# Tuning a minibinder against a Streptomyces Fur family regulator

The binder covers a largely hydrophobic surface on a Fur family transcriptional regulator from Streptomyces: one face of a helix, the loop that follows it, and neighbouring β-strands. Charged side chains border this patch, and the 63-residue binder lays its own strands across it.

Target sequence: MGSQLPGQAGATATPTPSDMLRGCGLRATSNRRYILDLLGERDVHLSSTEVQEALRRMGGRVDPATVYRSLEALAAVGLAHVVDGPGVRRYGAGAEPHHHAICCRCGRVQDLPLHDLAEVTRRIEELTGLRPDAGGSMLFHGLCASCAD

Starting binder: WDEIEIGDDWVILMRPLESTEDNVAILEVLLYPKGKPSPPKHNDLIAEKKDDGTAKWYLEEKQ

Backbone model:
């Protein structure tokens, strides 16, 4: 007997961007919601300028400073993460820390999720005796499959 | 060399290199697509001990 009223934490629905933003104490503006959707695509890492262009394609003029502040706010609460590689700062989706591979030839960036690197991390710790700091991410340089041919 | 497959797409090879500093460890690291020849360039993974007892890990591209 007895069902819980709407809003109970036991609901298993995937959170919307608005839910994610409000859960972190951020106002769910349309730009922030769209940015989260944009970054949520697989292997997406975009500069602030690239985010501005994507927003413009969806229907409007976009203030560059507002886009930058939105990205930094998302990163500050863990809804986005930052890649500081060669060139400009890029942002990706992510509650989960992870590492990246960058192609030395074409510059394409791929996620190396922490789950996929757990054995590597453990082995590096064994070989070095040093445990990494919690917030770090590494940028591995290599050649992607297309460029390695 | 230690060889570790990452997901379906990548292989990492690692071996330790000798370091002259007690708070620094260095590994030679190769990252390449599974089933392809090793790339000609390397990364050195450098683990530097921080004041709080953790280490900063970072990579420098070699050659």
């Amino acid at each position: 007997m007895g069902s819980q009223l709407p809003g109970q934490a036991g609901a298993t629905a995937t959170p919307t961007p608005s839910d994610m933003l409000r859960g972190c104490g951020l106002r769910a503006t349309s730009n922030r919601r769209y940015i989260l959707d944009l970054l949520g695509e697989r292997d997406v890492h975009l500069s602030s300028t690239e985010v501005q262009e994507a927003l413009r394609r969806m229907g409007g003029r976009v203030d560059p400073a507002t886009v930058y502040r939105s990205l930094e706010a998302l990163a500050a609460v863990g809804l986005a993460h930052v890649v500081d590689g060669p060139g400009v700062r890029r942002y990706g989706a992510g509650a989960e820390p992870h590492h990246h591979a960058i192609c030395c030839r074409c510059g394409r960036v791929q996620d190396l999720p922490l789950h996929d690197l757990a054995e590597v991390t453990r082995r590096i710790e064994e070989l070095t005796g040093l445990r990494p700091d919690a917030g770090g991410s590494m940028l591995f340089h290599g050649l992607c499959a297309s460029c390695a041919d | 060399w230690d060889e570790i497959e990452i997901g379906d797409d990548w292989v990492i090879l690692m071996r330790p290199l000798e370091s002259t500093e007690d708070n620094v460890a260095i590994l030679e690291v190769l990252l390449y697509p599974k089933g392809k020849p090793s790339p000609p360039k390397h990364n050195d993974l450098i683990a530097e001990k921080k004041d709080d007892g953790t280490a900063k890990w970072y990579l420098e591209e070699k050659q």

All structures here are models, and each effect on binding comes from calculation rather than measurement. Residues numbered above 100 belong to the target, and the others named belong to the binder. Each mutant is compared with the parent sequence, the best design so far, and its changes carry forward only if predicted binding improves.

## 1. Ala47Met/Ala55Val

Ala47Met/Ala55Val leaves predicted binding essentially unchanged. On strand 4, Ala47 only grazes target Leu130, whereas methionine packs against Ile124, Thr128, Leu130 and Pro132. On strand 5, Val55 touches Arg131 and Pro132 but lacks alanine's backbone hydrogen bonds to Arg131 and Asp133. A gain and a loss may cancel.

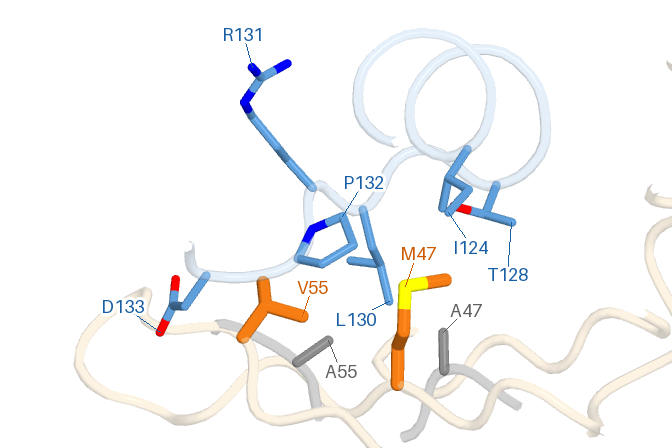
Ala47Met/Ala55Val near target Ile124, Leu130, Arg131 and Pro132, with old side chains gray, new ones orange and target residues blue. Here and below, any dashes link polar atoms that lie close in one sampled model; only those that persist from model to model count as bonds in the text.

## 2. Ile4Pro/Gly7Gln

With Ile4Pro/Gly7Gln, predicted binding is reduced. Ile4, on strand 1, rests on Glu119, Val120 and Arg123 of the target helix, while loop residue Gly7 skims Asp116. The mutant cannot be placed reliably, so its contacts are unknown. Proline often disrupts strands, but either change could be responsible.

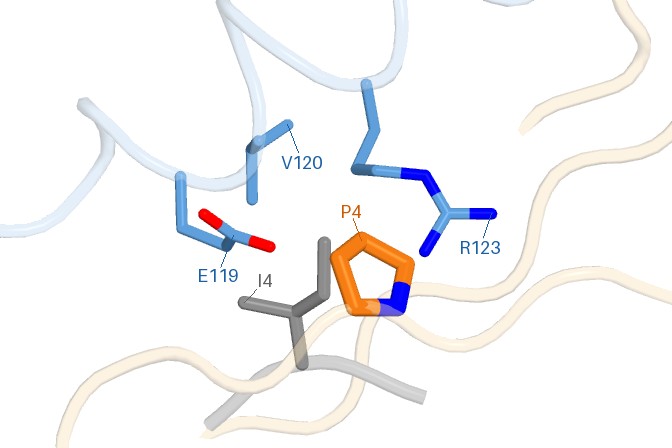
Ile4Pro with target Glu119, Val120 and Arg123.

## 3. Lys41Val

Lys41Val improves predicted binding and enters the parent sequence. The strand 4 lysine has no lasting target contact, while valine packs against His141 and Gly142. A compact, strand-favouring side chain probably settles here more readily than a flexible, charged one.

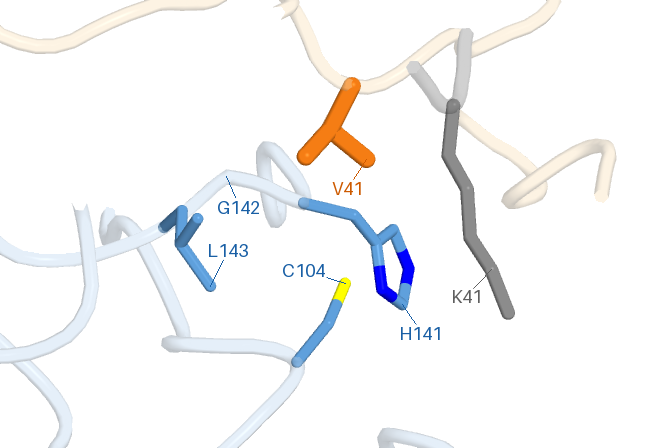
Lys41Val beside target Cys104, His141, Gly142 and Leu143.

## 4. Glu61Asp

Glu61Asp reduces predicted binding. Glutamate on strand 5 lies against target His141, but aspartate keeps no steady contact. Since the charge is the same, the likely cause is shorter reach.

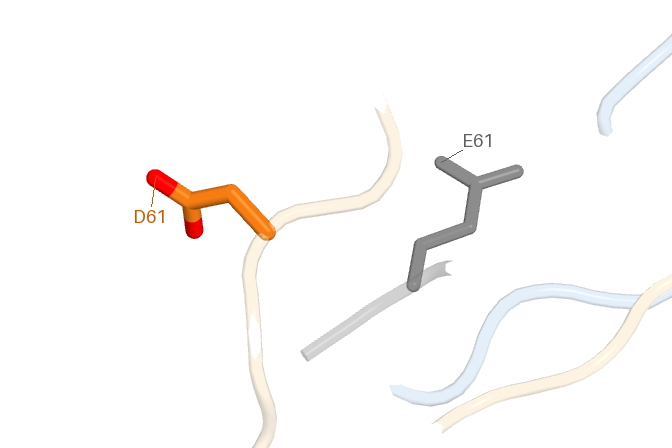
Glu61Asp, with the old binder superimposed on the new pose and no target residue near enough to draw.

## 5. Ala55Thr

For Ala55Thr, predicted binding is reduced. Threonine still touches target Leu130, but the backbone hydrogen bonds to Arg131 and Asp133 disappear, as does binder Lys50's salt bridge to Asp133. Branching near the backbone may obstruct this close pairing. Valine lost the same bonds in mutant 1, where Met47 may have compensated.

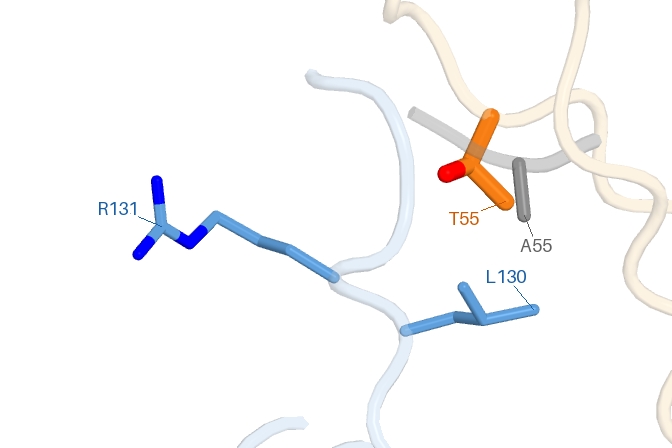
Ala55Thr next to target Leu130 and Arg131.

## 6. Leu59Gln

The Leu59Gln mutant shows reduced predicted binding. Leucine on strand 5 covers target Met138 and Phe140, whereas glutamine leaves them to hydrogen-bond with His141. The new bond apparently does not repay the lost hydrophobic contact.

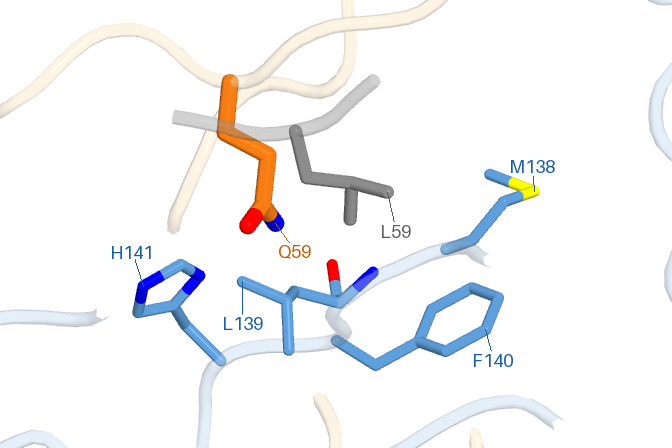
Leu59Gln with target Met138, Leu139, Phe140 and His141.

## 7. Pro33Met

After Pro33Met, predicted binding is about the same. This strand 3 position trades contact with target Ala148 for Ala145. Exchanging one small nonpolar contact for another seems to offer little.

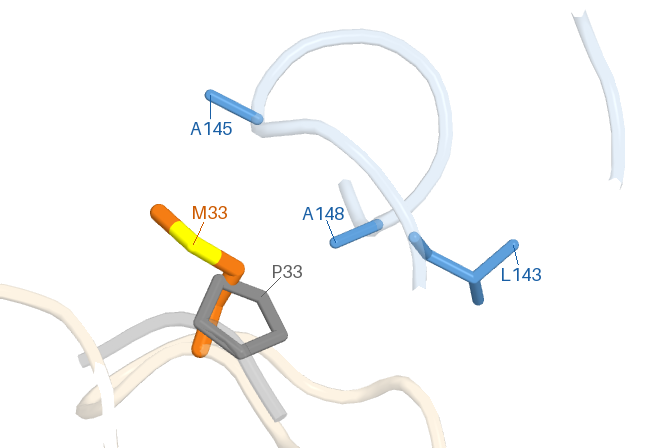
Pro33Met near target Leu143, Ala145 and Ala148.

## 8. Lys36Gln/Ala55Gln

Together, Lys36Gln/Ala55Gln reduce predicted binding. Loop residue Lys36 touches target Ala145 and Ala148 and forms a salt bridge with Asp149, while neutral glutamine only brushes that region. Gln55 hydrogen-bonds to the Arg131 backbone but loses alanine's backbone pairing with Arg131 and Asp133. Either loss could matter.

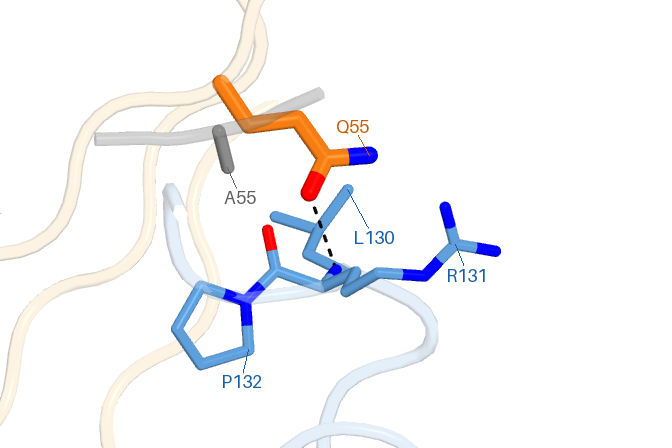
Ala55Gln beside target Leu130, Arg131 and Pro132.

## 9. Leu31Phe

With Leu31Phe, predicted binding is improved, and the change is kept. Leucine on strand 3 contacts target Phe140; phenylalanine also reaches Ala101, His141 and Gly142. The small alanine and glycine plausibly leave room for a broad ring to lie against the target's strands.

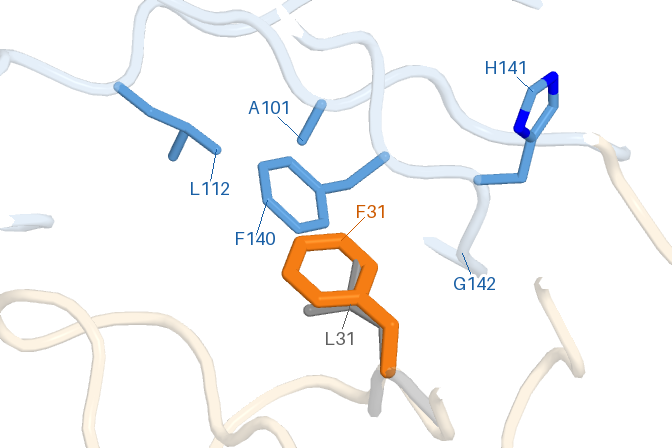
Leu31Phe among target Ala101, Phe140, His141 and Gly142.

## 10. Leu45Asn

Leu45Asn sharply reduces predicted binding. Leucine on strand 4 packs against target Ile124, whereas asparagine makes only glancing contact with Met138 and Leu139. Binder Trp10 also loses its packing on Ala101, Gln110 and Leu143. A polar amide is probably costly in this hydrophobic region and may unsettle the wider interface.

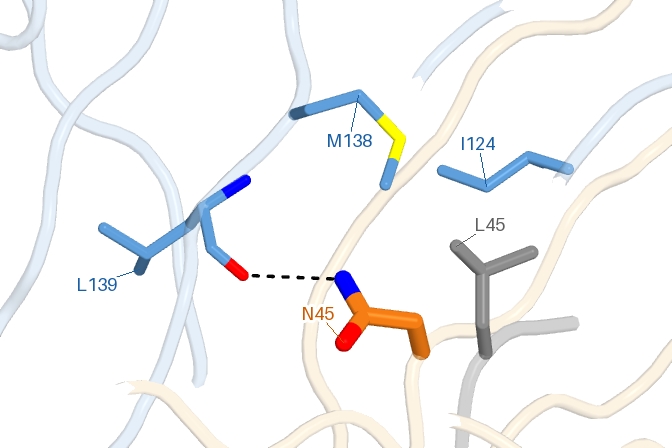
Leu45Asn with target Ile124, Met138 and Leu139.

## 11. Trp10Phe

For Trp10Phe, predicted binding is effectively unchanged. Both rings on strand 2 contact target Ala101 and Gln110. Phenylalanine exchanges Leu143 for Leu112 and gives up the hydrogen bond to Gln110, suggesting that aromatic packing is sufficient here.

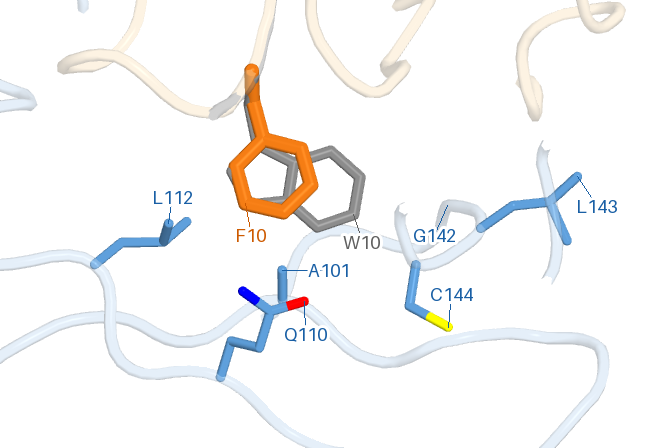
Trp10Phe near target Ala101, Gln110, Leu112 and Leu143.

## 12. Ile4Phe

The Ile4Phe mutant has improved predicted binding and becomes the parent sequence. Both residues touch target Glu119, Val120 and Arg123, so the partners alone do not explain the gain. The larger ring may cover this part of the helix more fully.

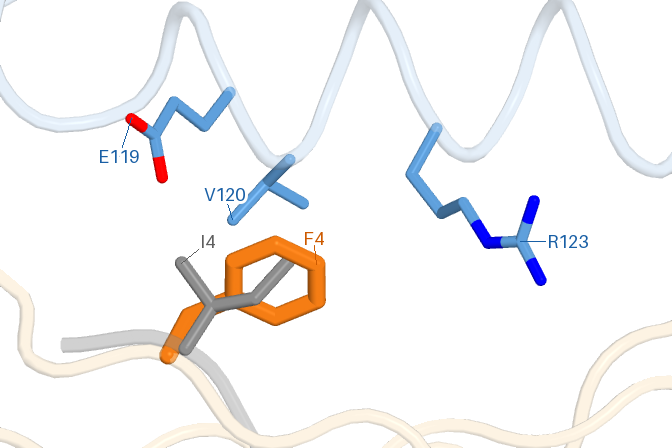
Ile4Phe alongside target Glu119, Val120 and Arg123.

## 13. Val29Trp

With Val29Trp, predicted binding is greatly reduced. Valine on strand 3 meets target Phe140, and tryptophan adds Val120 and Ile124. These extra contacts do not account for the drop, though the bulky ring may crowd the space between the target's helix and strand.

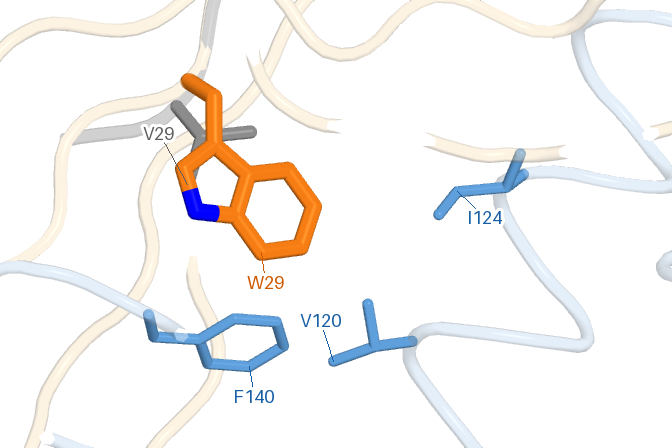
Val29Trp with target Val120, Ile124 and Phe140.

## 14. Ala25Thr

Ala25Thr leaves predicted binding much as it was. Either residue on strand 3 rests against target Thr128, and the added hydroxyl gains no hydrogen bond to the target.

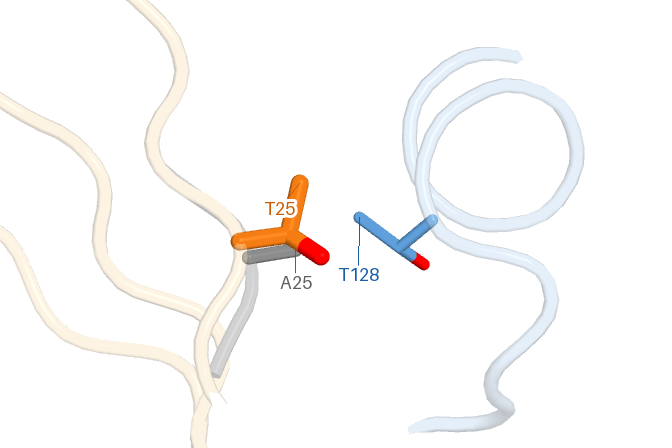
Ala25Thr beside target Thr128.

## 15. Val41Phe

After Val41Phe, predicted binding is essentially unchanged. The ring keeps valine's contacts with target Cys104, His141 and Gly142 and adds Leu143. However, binder Phe31 loses His141 and Gly142, so the rings may compete for the same surface.

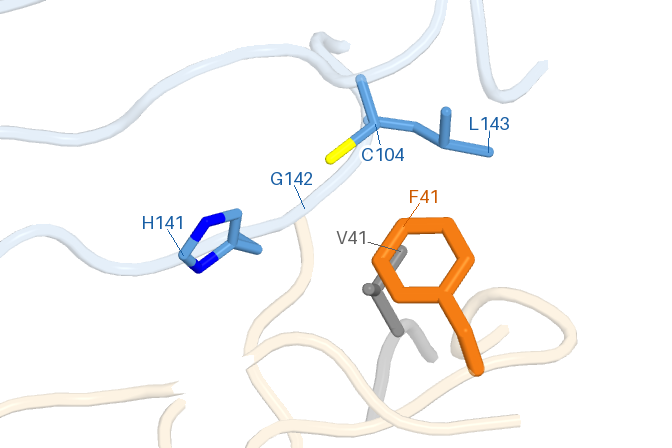
Val41Phe near target Cys104, His141, Gly142 and Leu143.

## 16. Pro39Ala/Trp57Tyr

Pro39Ala/Trp57Tyr improves predicted binding, and both changes are retained. Loop residue Ala39 touches target Ala148, where proline had no stable contact. On strand 5, Tyr57 preserves tryptophan's packing against Thr121, Ile124, Arg131, Pro132 and Met138 and adds hydrogen bonds to the backbone of Glu125 and Leu130. A hydroxyl-tipped ring seems suited to this junction of helix and loop, but neither change can be credited alone.

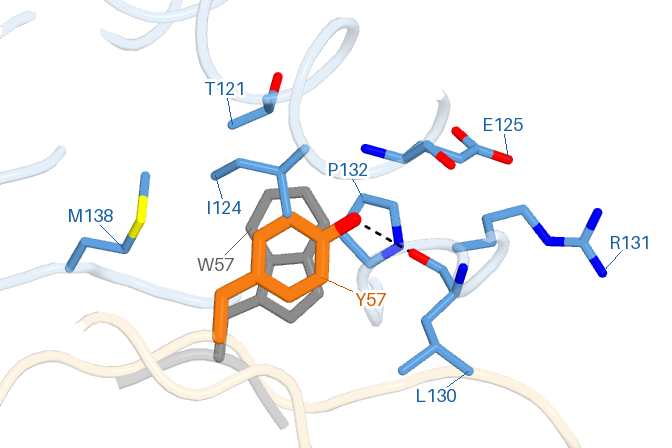
Trp57Tyr among target Ile124, Glu125, Leu130, Pro132 and Met138.

## 17. Asp2Glu/Leu59Ala

With Asp2Glu/Leu59Ala, predicted binding is about unchanged. Either acid on strand 1 forms a salt bridge with target Arg123. Ala59 keeps Phe140 but loses Met138 and Leu139, while binder Leu45 picks up Met138 and Phe140. This repacking may explain why alanine is tolerated here although polar glutamine was not.

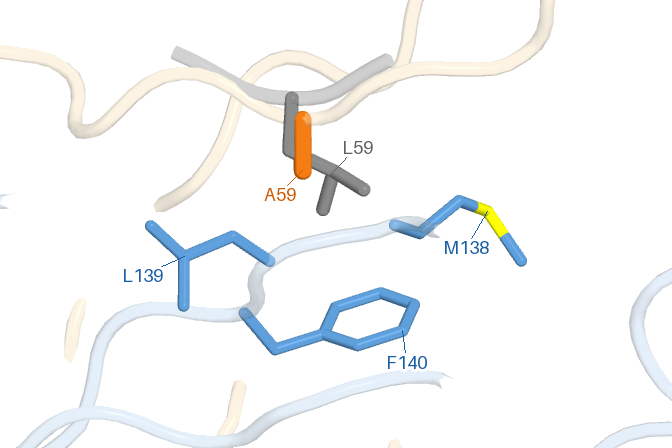
Leu59Ala with target Met138, Leu139 and Phe140.

## The final design and what the target favours

The best design is mutant 16, which carries Ile4Phe/Leu31Phe/Pro39Ala/Lys41Val/Trp57Tyr. Its predicted binding is greatly improved over the start, and its interface is modelled with confidence.

Final binder: WDEFEIGDDWVILMRPLESTEDNVAILEVLFYPKGKPSAPVHNDLIAEKKDDGTAKYYLEEKQ

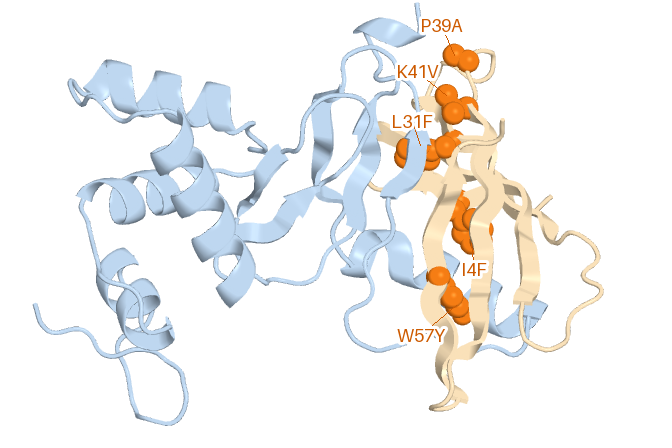
The final complex, with the target pale blue, the binder pale orange and side chains that differ from the start as orange spheres.

The predictions favour a hydrophobic binder face with carefully sized side chains. Phenylalanine suits position 4 on the target helix and position 31 on its strands, and either tryptophan or phenylalanine serves at 10. In the centre, they favour compact Val29 and nonpolar Leu45, with leucine or possibly alanine at 59. Valine is enough at 41, and Tyr57 is favoured in combination with Ala39.

Around this core, the models favour a small Ala55 that allows backbone pairing and a glutamate at 61 long enough to reach target His141. They also retain salt bridges from binder Asp2, Lys36 and Lys50, although these were not tested in isolation. They argue against tryptophan at 29, polar amides at 45 or 59, larger residues at 55 without compensation and, less certainly, proline in strand 1.